# Fitting a nanobody to a nuclear transport factor 2 family protein

A phenylalanine sits on one strand of our target, with a histidine just before it and a glutamate two places after. That aromatic ring was the landmark of the site. The target was a nuclear transport factor 2 family protein from Chloroflexota, possibly one domain of it, and the binder was a 112-residue nanobody.

The target sequence: MDYLQQVNMVEDYLKSLNNFDLDQYLLLFTPDCVVNDPYGSAEFRGENGQRKFFTGMTETWHFFEMRTDSVYPGGNDRLAVRWSVSGTAKNAKTAEFSGISVFQFAGDKISRLDAYWHLGNMLAQIRE

The starting nanobody: EVQLVESGGGLVQAGGSLRLSCVASGISLAGRILAWYRQPPGNERDWVATIGPTNSRYADSVKGRFTVSRDNAKNTLYLQMNSLEPEDTATYYCWDYRLNIWGQGTLVTVSS

Backbone model:
């Protein structure tokens, strides 16, 4: 997968989250994909893992907009992305947060995603 | 001073349509995250729809019936409400994400 194809895959990932489109989201991953989001706190493996991640999205947010701030190539098989999120939680509180994700690719799919961001800082913004 | 002012509410029969407007002063609505909420009589304020720079989102209860849009030239946020049901009866508020400000509301009553 070349750099432009990798960038397009990341854009499809963001679009699936921003539209809350589970079917599109699931199509992006290898069957044995591992998502660490955030790394060191939450790990989501395989299709069941990706469904659990997506359930967390729908249970937290009324509105979620993730956007790419910067993209950095990582050879033939990975891409580093700095991103930002603007979100409205179900309790109407808002959160602004950002992070870095490293995407690994196998064939035409995501095989690993390691996201680095401050979960506690996000939770403090939407806590009642 | 920044203000959001809703209008277009009223009495409508079930199956009918209304378009609500939210006119902004003191800010430009272009590119902003904006939302419609509603408060049914005797109940808490419920989320209806949000429009962002690139996407719009809708509560499940209004999907396919309501459309949020904005007109930058008129500095106005709209909510087109079709196939109205008695359960849509509420005071409707517009809301700005960045400033966390609300309009005064416009009452929609849907009769059976």
């Amino acid at each position: 997968m070349d750099y432009l194809q990798q960038v397009n895959m990341v854009e499809d990932y963001l679009k699936s989250l921003n539209n809350f489109d589970l079917d599109q989201y699931l199509l992006l991953f290898t069957p044995d994909c591992v998502v660490n989001d955030p790394y060191g706190s939450a790990e989501f493996r395989g299709e069941n893992g990706q469904r659990k991640f997506f359930t967390g999205m729908t249970e937290t947010w009324h509105f979620f907009e993730m956007r790419t701030d910067s993209v950095y190539p990582g050879g033939n098989d990975r891409l580093a992305v700095r991103w930002s999120v603007s979100g409205t939680a179900k309790n109407a509180k808002t959160a602004e947060f950002s992070g870095i994700s490293v995407f690994q690719f196998a064939g035409d799919k995501i095989s690993r995603l390691d996201a680095y961001w401050h979960l506690g800082n996000m939770l403090a913004q939407i806590r009642e | 001073e920044v203000q959001l002012v809703e209008s277009g509410g009223g009495l409508v029969q079930a199956g009918g349509s209304l378009r609500l407007s939210c006119v902004a002063s003191g800010i430009s609505l272009a590119g902003r995250i904006l939302a419609w909420y509603r408060q049914p009589p005797g109940n808490e304020r419920d989320w209806v729809a949000t429009i962002g720079p690139t996407n719009s989102r809708y509560a499940d209860s209004v999907k396919g019936r309501f459309t949020v849009s904005r007109d930058n030239a008129k500095n106005t946020l709209y909510l087109q409400m079709n196939s109205l049901e008695p359960e849509d009866t509420a005071t409707y508020y517009c809301w700005d994400y960045r400033l966390n400000i609300w309009g005064q509301g416009t009452l929609v009553t849907v009769s059976s």

Every structure and every effect on binding here came from computation, not measurement. Numbering runs sequentially along each chain, without an antibody scheme.

The landmark was the target's F63. At the start, the binder met it with I33 from CDR1 and with T50 and R57 from CDR2. The binder's P53 lay against target E65, and its framework residues W47 and Y37 touched target H62 and A92. From CDR3, W95 rested on target T94, while Y97 covered target S86, T94 and E96. Each round began from the best design so far and was judged against it.

## Round 1: T50S/R57K

Looking at T50S/R57K, the predicted binding verdict was strongly unfavorable. Both CDR2 residues had touched target F63, and R57 had also reached target F20 and hydrogen-bonded to the backbone of H62. With a methyl group gone and the flat guanidinium replaced by an amine, the binder could not be placed reliably. This round could not divide the blame.

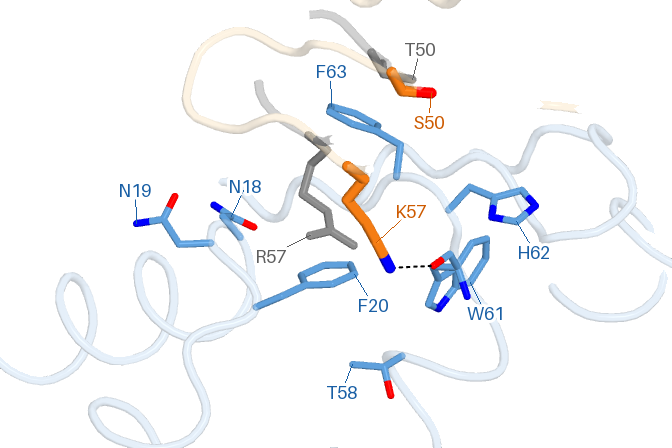
T50S/R57K near target F20, H62 and F63, with old side chains in gray, new ones in orange and target residues in blue. In every panel, a dashed line is a polar contact in that particular model; the text counts only contacts that most of the models share.

## Round 2: T54V

The next variant carried T54V, and the computed verdict was destabilizing for binding. T54, in CDR2, had only grazed target E65. Valine kept its shape but removed its hydroxyl, and the binder's position became uncertain. So faint a contact did not explain the loss.

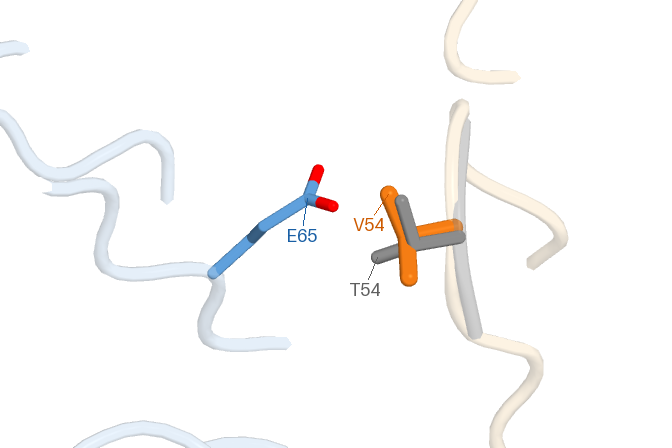
T54V beside target E65.

## Round 3: T50S

When T50S was introduced alone, predicted binding weakened sharply. Threonine had leaned on target F63, whereas the serine variant had no dependable placement. The methyl group probably helped fill the space beside the ring. In this background, its removal was enough for a large loss even with R57 intact.

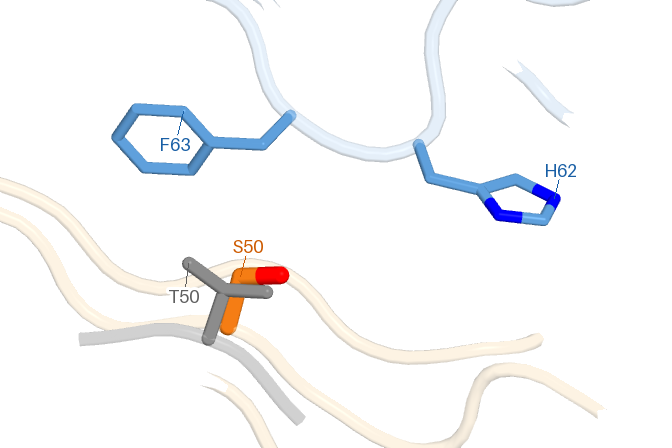
T50S beside target H62 and F63.

## Round 4: W95Q

Computationally, the binder carrying W95Q bound far less favorably than the best design so far. The CDR3 tryptophan had rested against target T94, and with glutamine no clear arrangement emerged. A flexible, polar side chain was presumably a poor replacement for that broad, rigid surface.

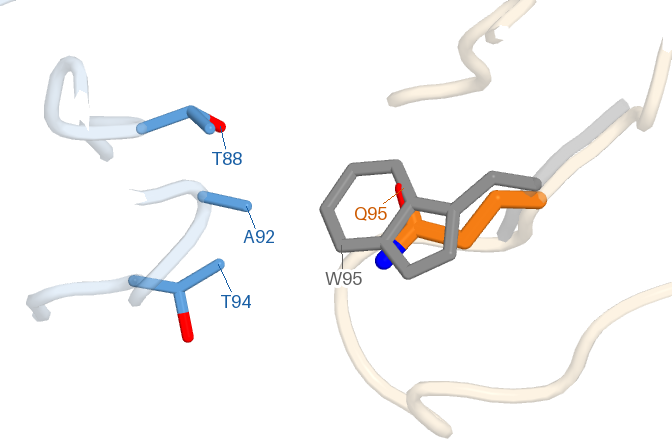
W95Q with target T88, A92 and T94.

## Round 5: N55S

For N55S, the predicted verdict was favorable. The CDR2 asparagine had merely brushed target N18, N19 and F63. Serine made hydrogen bonds to the backbone of N18 and to E65, suggesting that its short reach put a hydroxyl just where these partners could use it. N55S was carried forward.

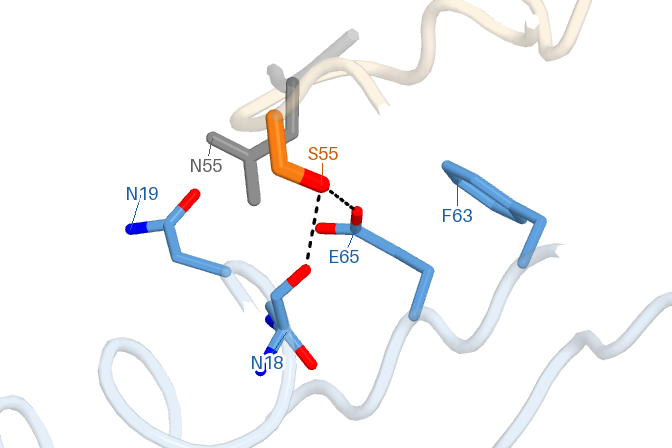
N55S among target N18, N19, F63 and E65.

## Round 6: P53I/T54V

Then came P53I/T54V, computed to be stabilizing for binding. Before, P53 had lain against target E65, and T54 had by now formed a hydrogen bond to it. Afterward, I53, V54 and the neighboring S55 all hydrogen-bonded to E65 through their backbones. I53 also leaned on target R67, and V54 on E65 itself.

Proline has no backbone NH to donate, so replacing it may have let the loop cradle the glutamate. Yet P53I was never tested alone, and T54V had been unfavorable in the starting background. The credit belonged to the pair, and both were kept.

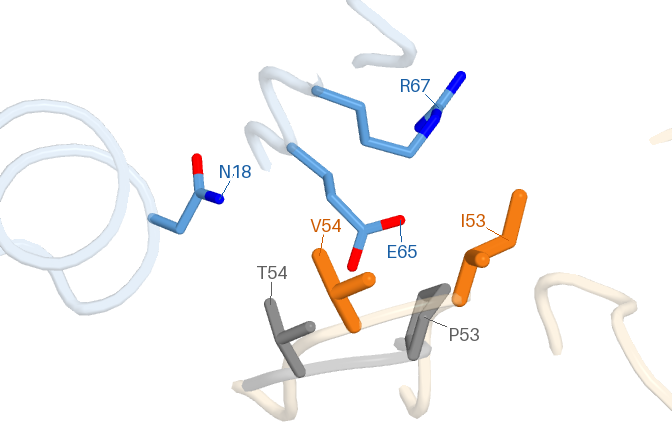
P53I/T54V with target N18, E65 and R67.

## Round 7: G52K/W95H

With G52K/W95H introduced, predicted binding fell steeply. G52, in CDR2, had sat just within reach of target F63 and E65, and W95 had met target T94. The variant could not be positioned with any certainty. Lysine may have crowded a tight spot, or histidine may have offered too little surface, but the two effects were not separated.

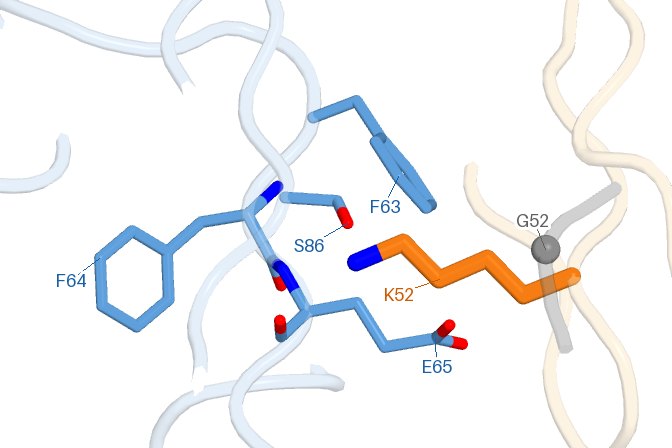
G52K near target F63, F64, E65 and S86, with the variant laid onto the earlier design's pose.

## Round 8: S55T

In the model, the binder carrying S55T bound less favorably than the best design so far. Threonine preserved serine's backbone and side-chain hydrogen bonds to target E65 and added a contact with target N18. The contacts alone did not account for the decline, although a branched side chain might have strained the loop.

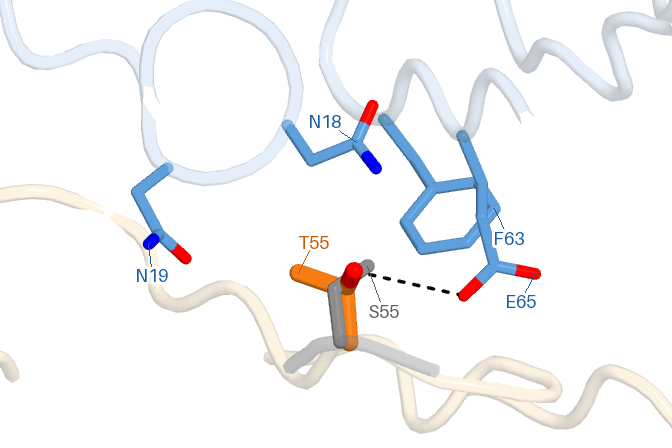
S55T among target N18, N19, F63 and E65.

## Round 9: G52P/S55N

Looking at G52P/S55N, the prediction was heavily unfavorable, and no reliable complex emerged. Proline put a rigid ring where glycine had skirted target F63 and E65. Asparagine replaced the serine that bonded to E65, reversing the substitution from round 5. Either could have disturbed CDR2.

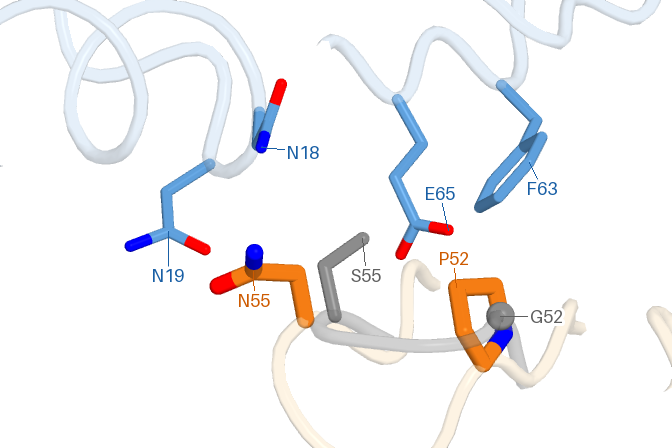
G52P/S55N near target N18, N19, F63 and E65, with the variant laid onto the earlier design's pose.

## Round 10: Y97H

The next substitution was Y97H, and the computed verdict was destabilizing. The CDR3 tyrosine had spread across target S86, T94 and E96, with hydrogen bonds to E96 and the backbone of A95. Histidine kept only the contact with T94 and a hydrogen bond to E96. Its smaller, more polar ring apparently covered too little of these strands.

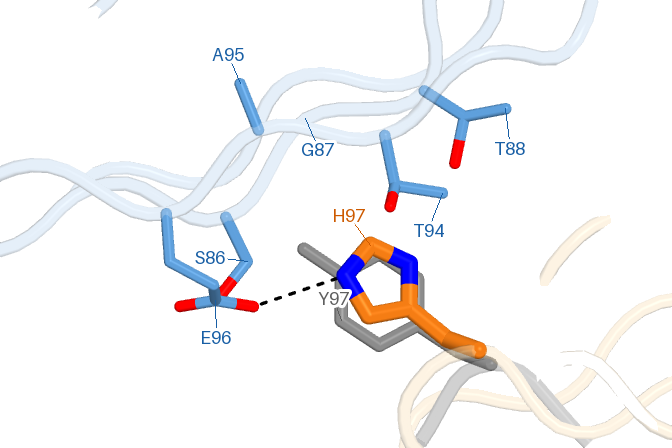
Y97H with target S86, T94, A95 and E96.

## Round 11: I33K/T50S

When I33K/T50S went in, predicted binding weakened greatly. Both original residues had touched target F63, and the variant's placement was unresolved. Lysine brought a charge to a nonpolar contact, which was plausibly costly. However, T50S had already done comparable harm alone in the starting design, so lysine's share was unknown.

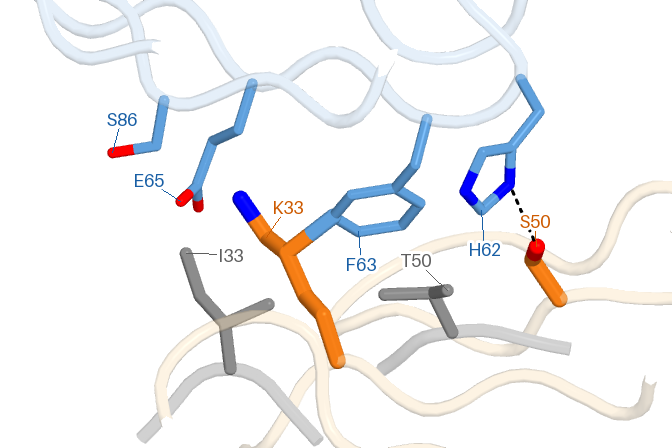
I33K/T50S near target H62, F63, E65 and S86.

## Round 12: I33F

Computationally, the binder carrying I33F fared much worse than the best design so far. Isoleucine had fitted against target F63, while phenylalanine left no trustworthy arrangement. Pairing aromatic rings can be attractive, but this CDR1 position seemed to need a more compact shape as well as hydrophobicity.

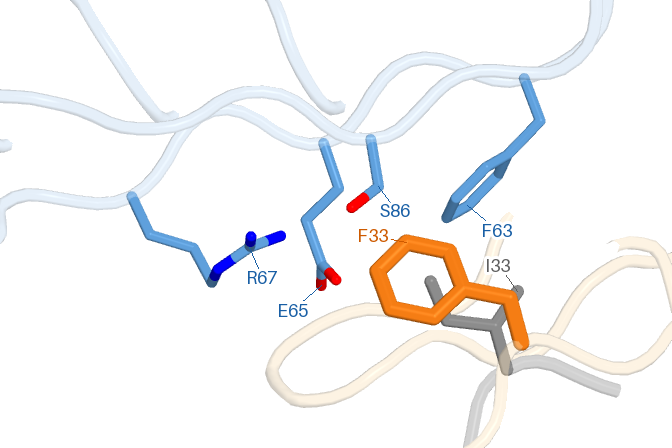
I33F near target F63, E65, R67 and S86.

## Round 13: Y97F

For Y97F, the predicted binding verdict was favorable. Removing the hydroxyl left the ring against target S86, T94 and E96 and brought it onto G87 too, while the hydrogen bonds to A95 and E96 disappeared. Such bonds must repay the cost of stripping water from their partners, and here a close-lying ring was apparently worth more. Y97F joined the design.

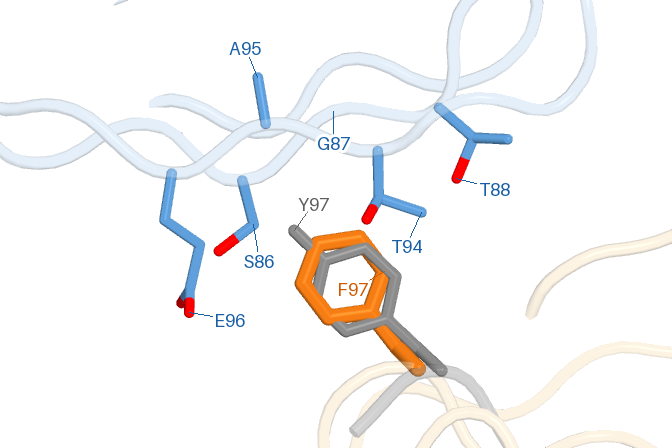
Y97F with target S86, G87, T94, A95 and E96.

## Round 14: S55G

The variant with S55G was computed to be strongly destabilizing for binding. Glycine kept the backbone hydrogen bond to target E65 but lost the one from serine's side chain. That loss, perhaps with added loop flexibility, was the likely cost. A hydroxyl was not the whole story, though, since threonine had also trailed serine.

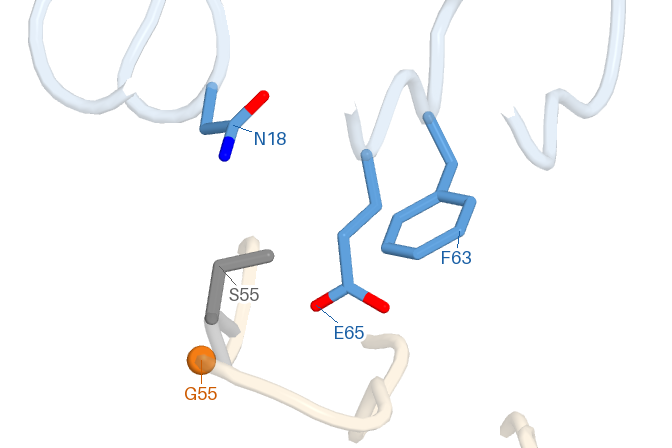
S55G with target N18, F63 and E65.

## Round 15: T50S/R57Q

With T50S/R57Q introduced, predicted binding weakened. Both new residues still touched target F63. Glutamine gave up arginine's contact with target F20 but hydrogen-bonded to the backbones of N18 and F64, and the binder's V54 gained a contact with target R67.

This was a milder setback than the earlier rounds containing T50S, so serine did not always unseat the binder. Either glutamine or the improved background may have cushioned it.

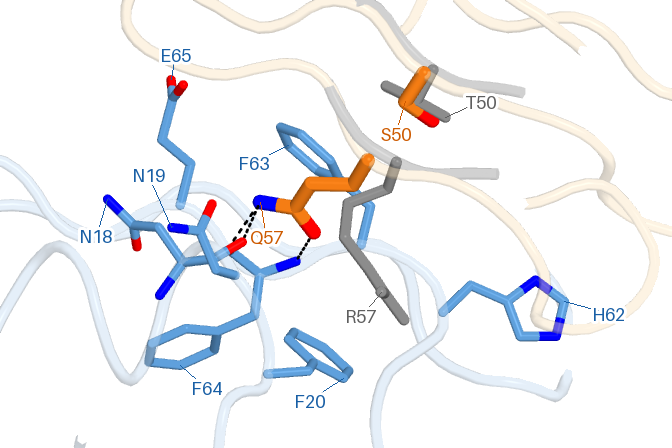
T50S/R57Q with target N18, F20, F63 and F64.

## Round 16: R57Y

In the model, the binder carrying R57Y bound far less favorably than the best design so far. Arginine had spanned target F20 and F63. Tyrosine kept F63 but left F20, lying against N18 and E65 and hydrogen-bonding to the latter. The binder's V54 reached target R67, but S55 lost its side-chain bond to E65. Tyrosine may have competed for the glutamate while abandoning a useful aromatic partner.

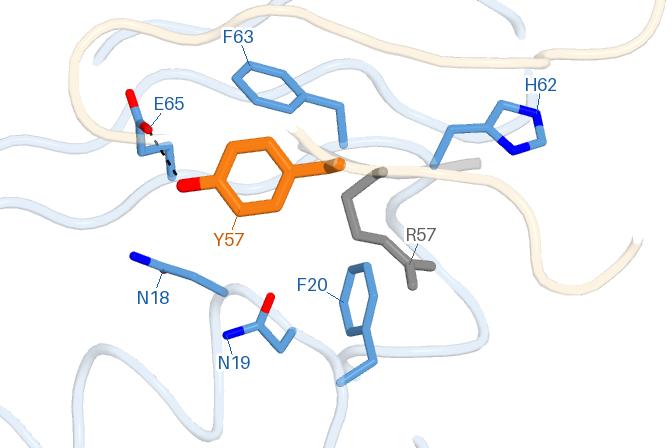
R57Y with target N18, F20, F63 and E65.

## Round 17: F97G

Looking at F97G, the predicted verdict was strongly unfavorable. The ring had covered target S86, G87, T94 and E96, whereas glycine only skimmed A92 and T94. The binder's W95 also came away from T94. New contacts from binder I33 to target S86 and G87, and a hydrogen bond from binder W47 to target H62, suggested that the nanobody had shifted without making up the loss.

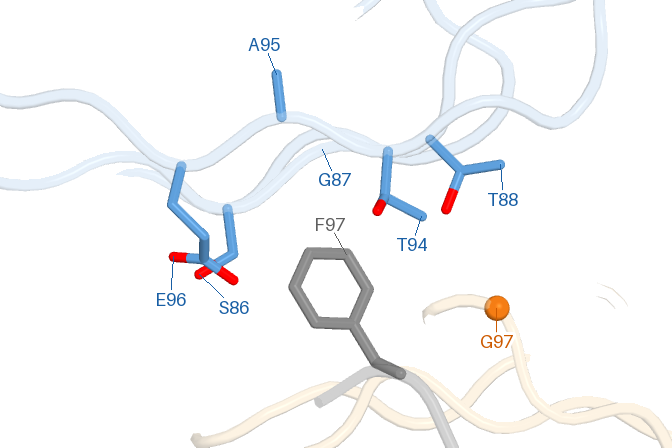
F97G with target S86, G87, T94 and E96.

## Round 18: F97V

The substitution F97V was computed to be severely destabilizing. Valine touched only target T88, and binder W95 again lost target T94. Elsewhere, the binder's I33, W47 and V54 gained interactions with target S86, H62 and R67, respectively. A short, branched side chain seemed unable to hold CDR3 where the ring had held it.

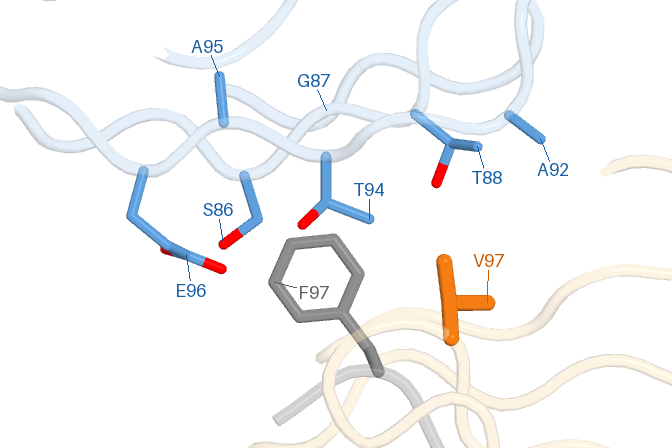
F97V with target S86, G87, T88, T94 and E96.

## Round 19: F97L

When F97L was introduced, predicted binding dropped a long way. Leucine retained target T94 but let go of S86, G87 and E96. Even a sizeable hydrophobic residue did not stand in for phenylalanine, which pointed to the ring's flat face as the useful feature.

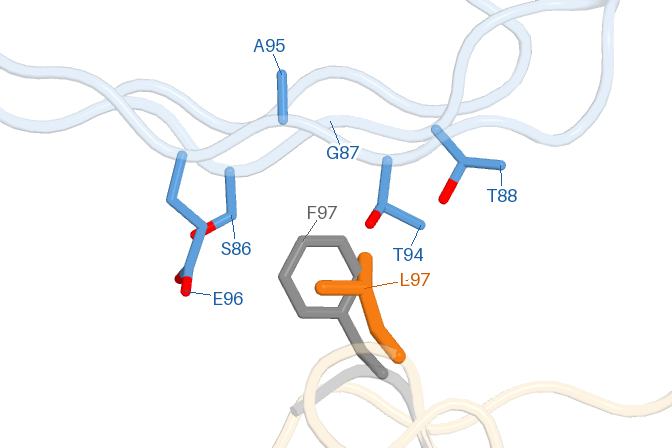
F97L with target S86, G87, T94 and E96.

## The final design

The best design overall came from round 13 and carried P53I/T54V/N55S/Y97F. It was predicted to bind far better than the start, with a confidently modelled interface that also included a salt bridge from binder R98 to target E96.

Its sequence: EVQLVESGGGLVQAGGSLRLSCVASGISLAGRILAWYRQPPGNERDWVATIGIVSSRYADSVKGRFTVSRDNAKNTLYLQMNSLEPEDTATYYCWDFRLNIWGQGTLVTVSS

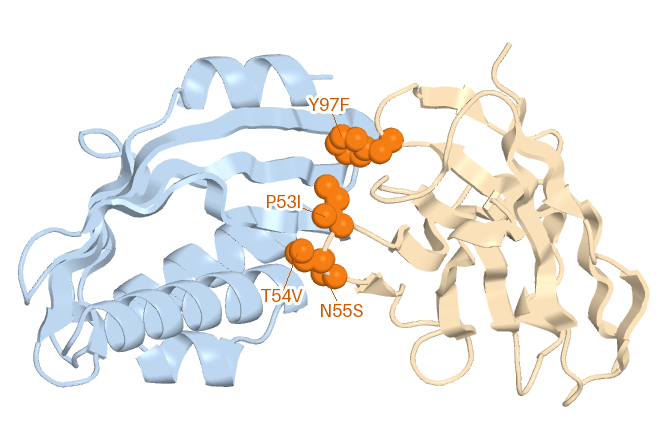
The whole final complex, with the target in pale blue, the binder in pale orange and side chains that differ from the start as orange spheres.

## What this target wanted

Around target F63, the predictions favored compact, branched side chains at binder I33 and T50, with R57 reaching across to target F20. They disfavored aromatic replacements at 33 or 57 and every variant with serine at 50.

At target E65, they favored backbone hydrogen bonds from binder I53, V54 and S55, plus a side-chain bond from the serine, which outperformed asparagine, threonine and glycine. Valine at 54 appeared in a gain only alongside isoleucine at 53. Keeping G52 looked prudent, although it was never changed alone.

Across target S86, G87, T94 and E96, the predictions favored broad aromatic surfaces: tryptophan at binder 95 and phenylalanine at 97, with tyrosine the next choice at 97. The replacements to avoid were smaller polar residues at either position, and glycine or an aliphatic side chain at 97.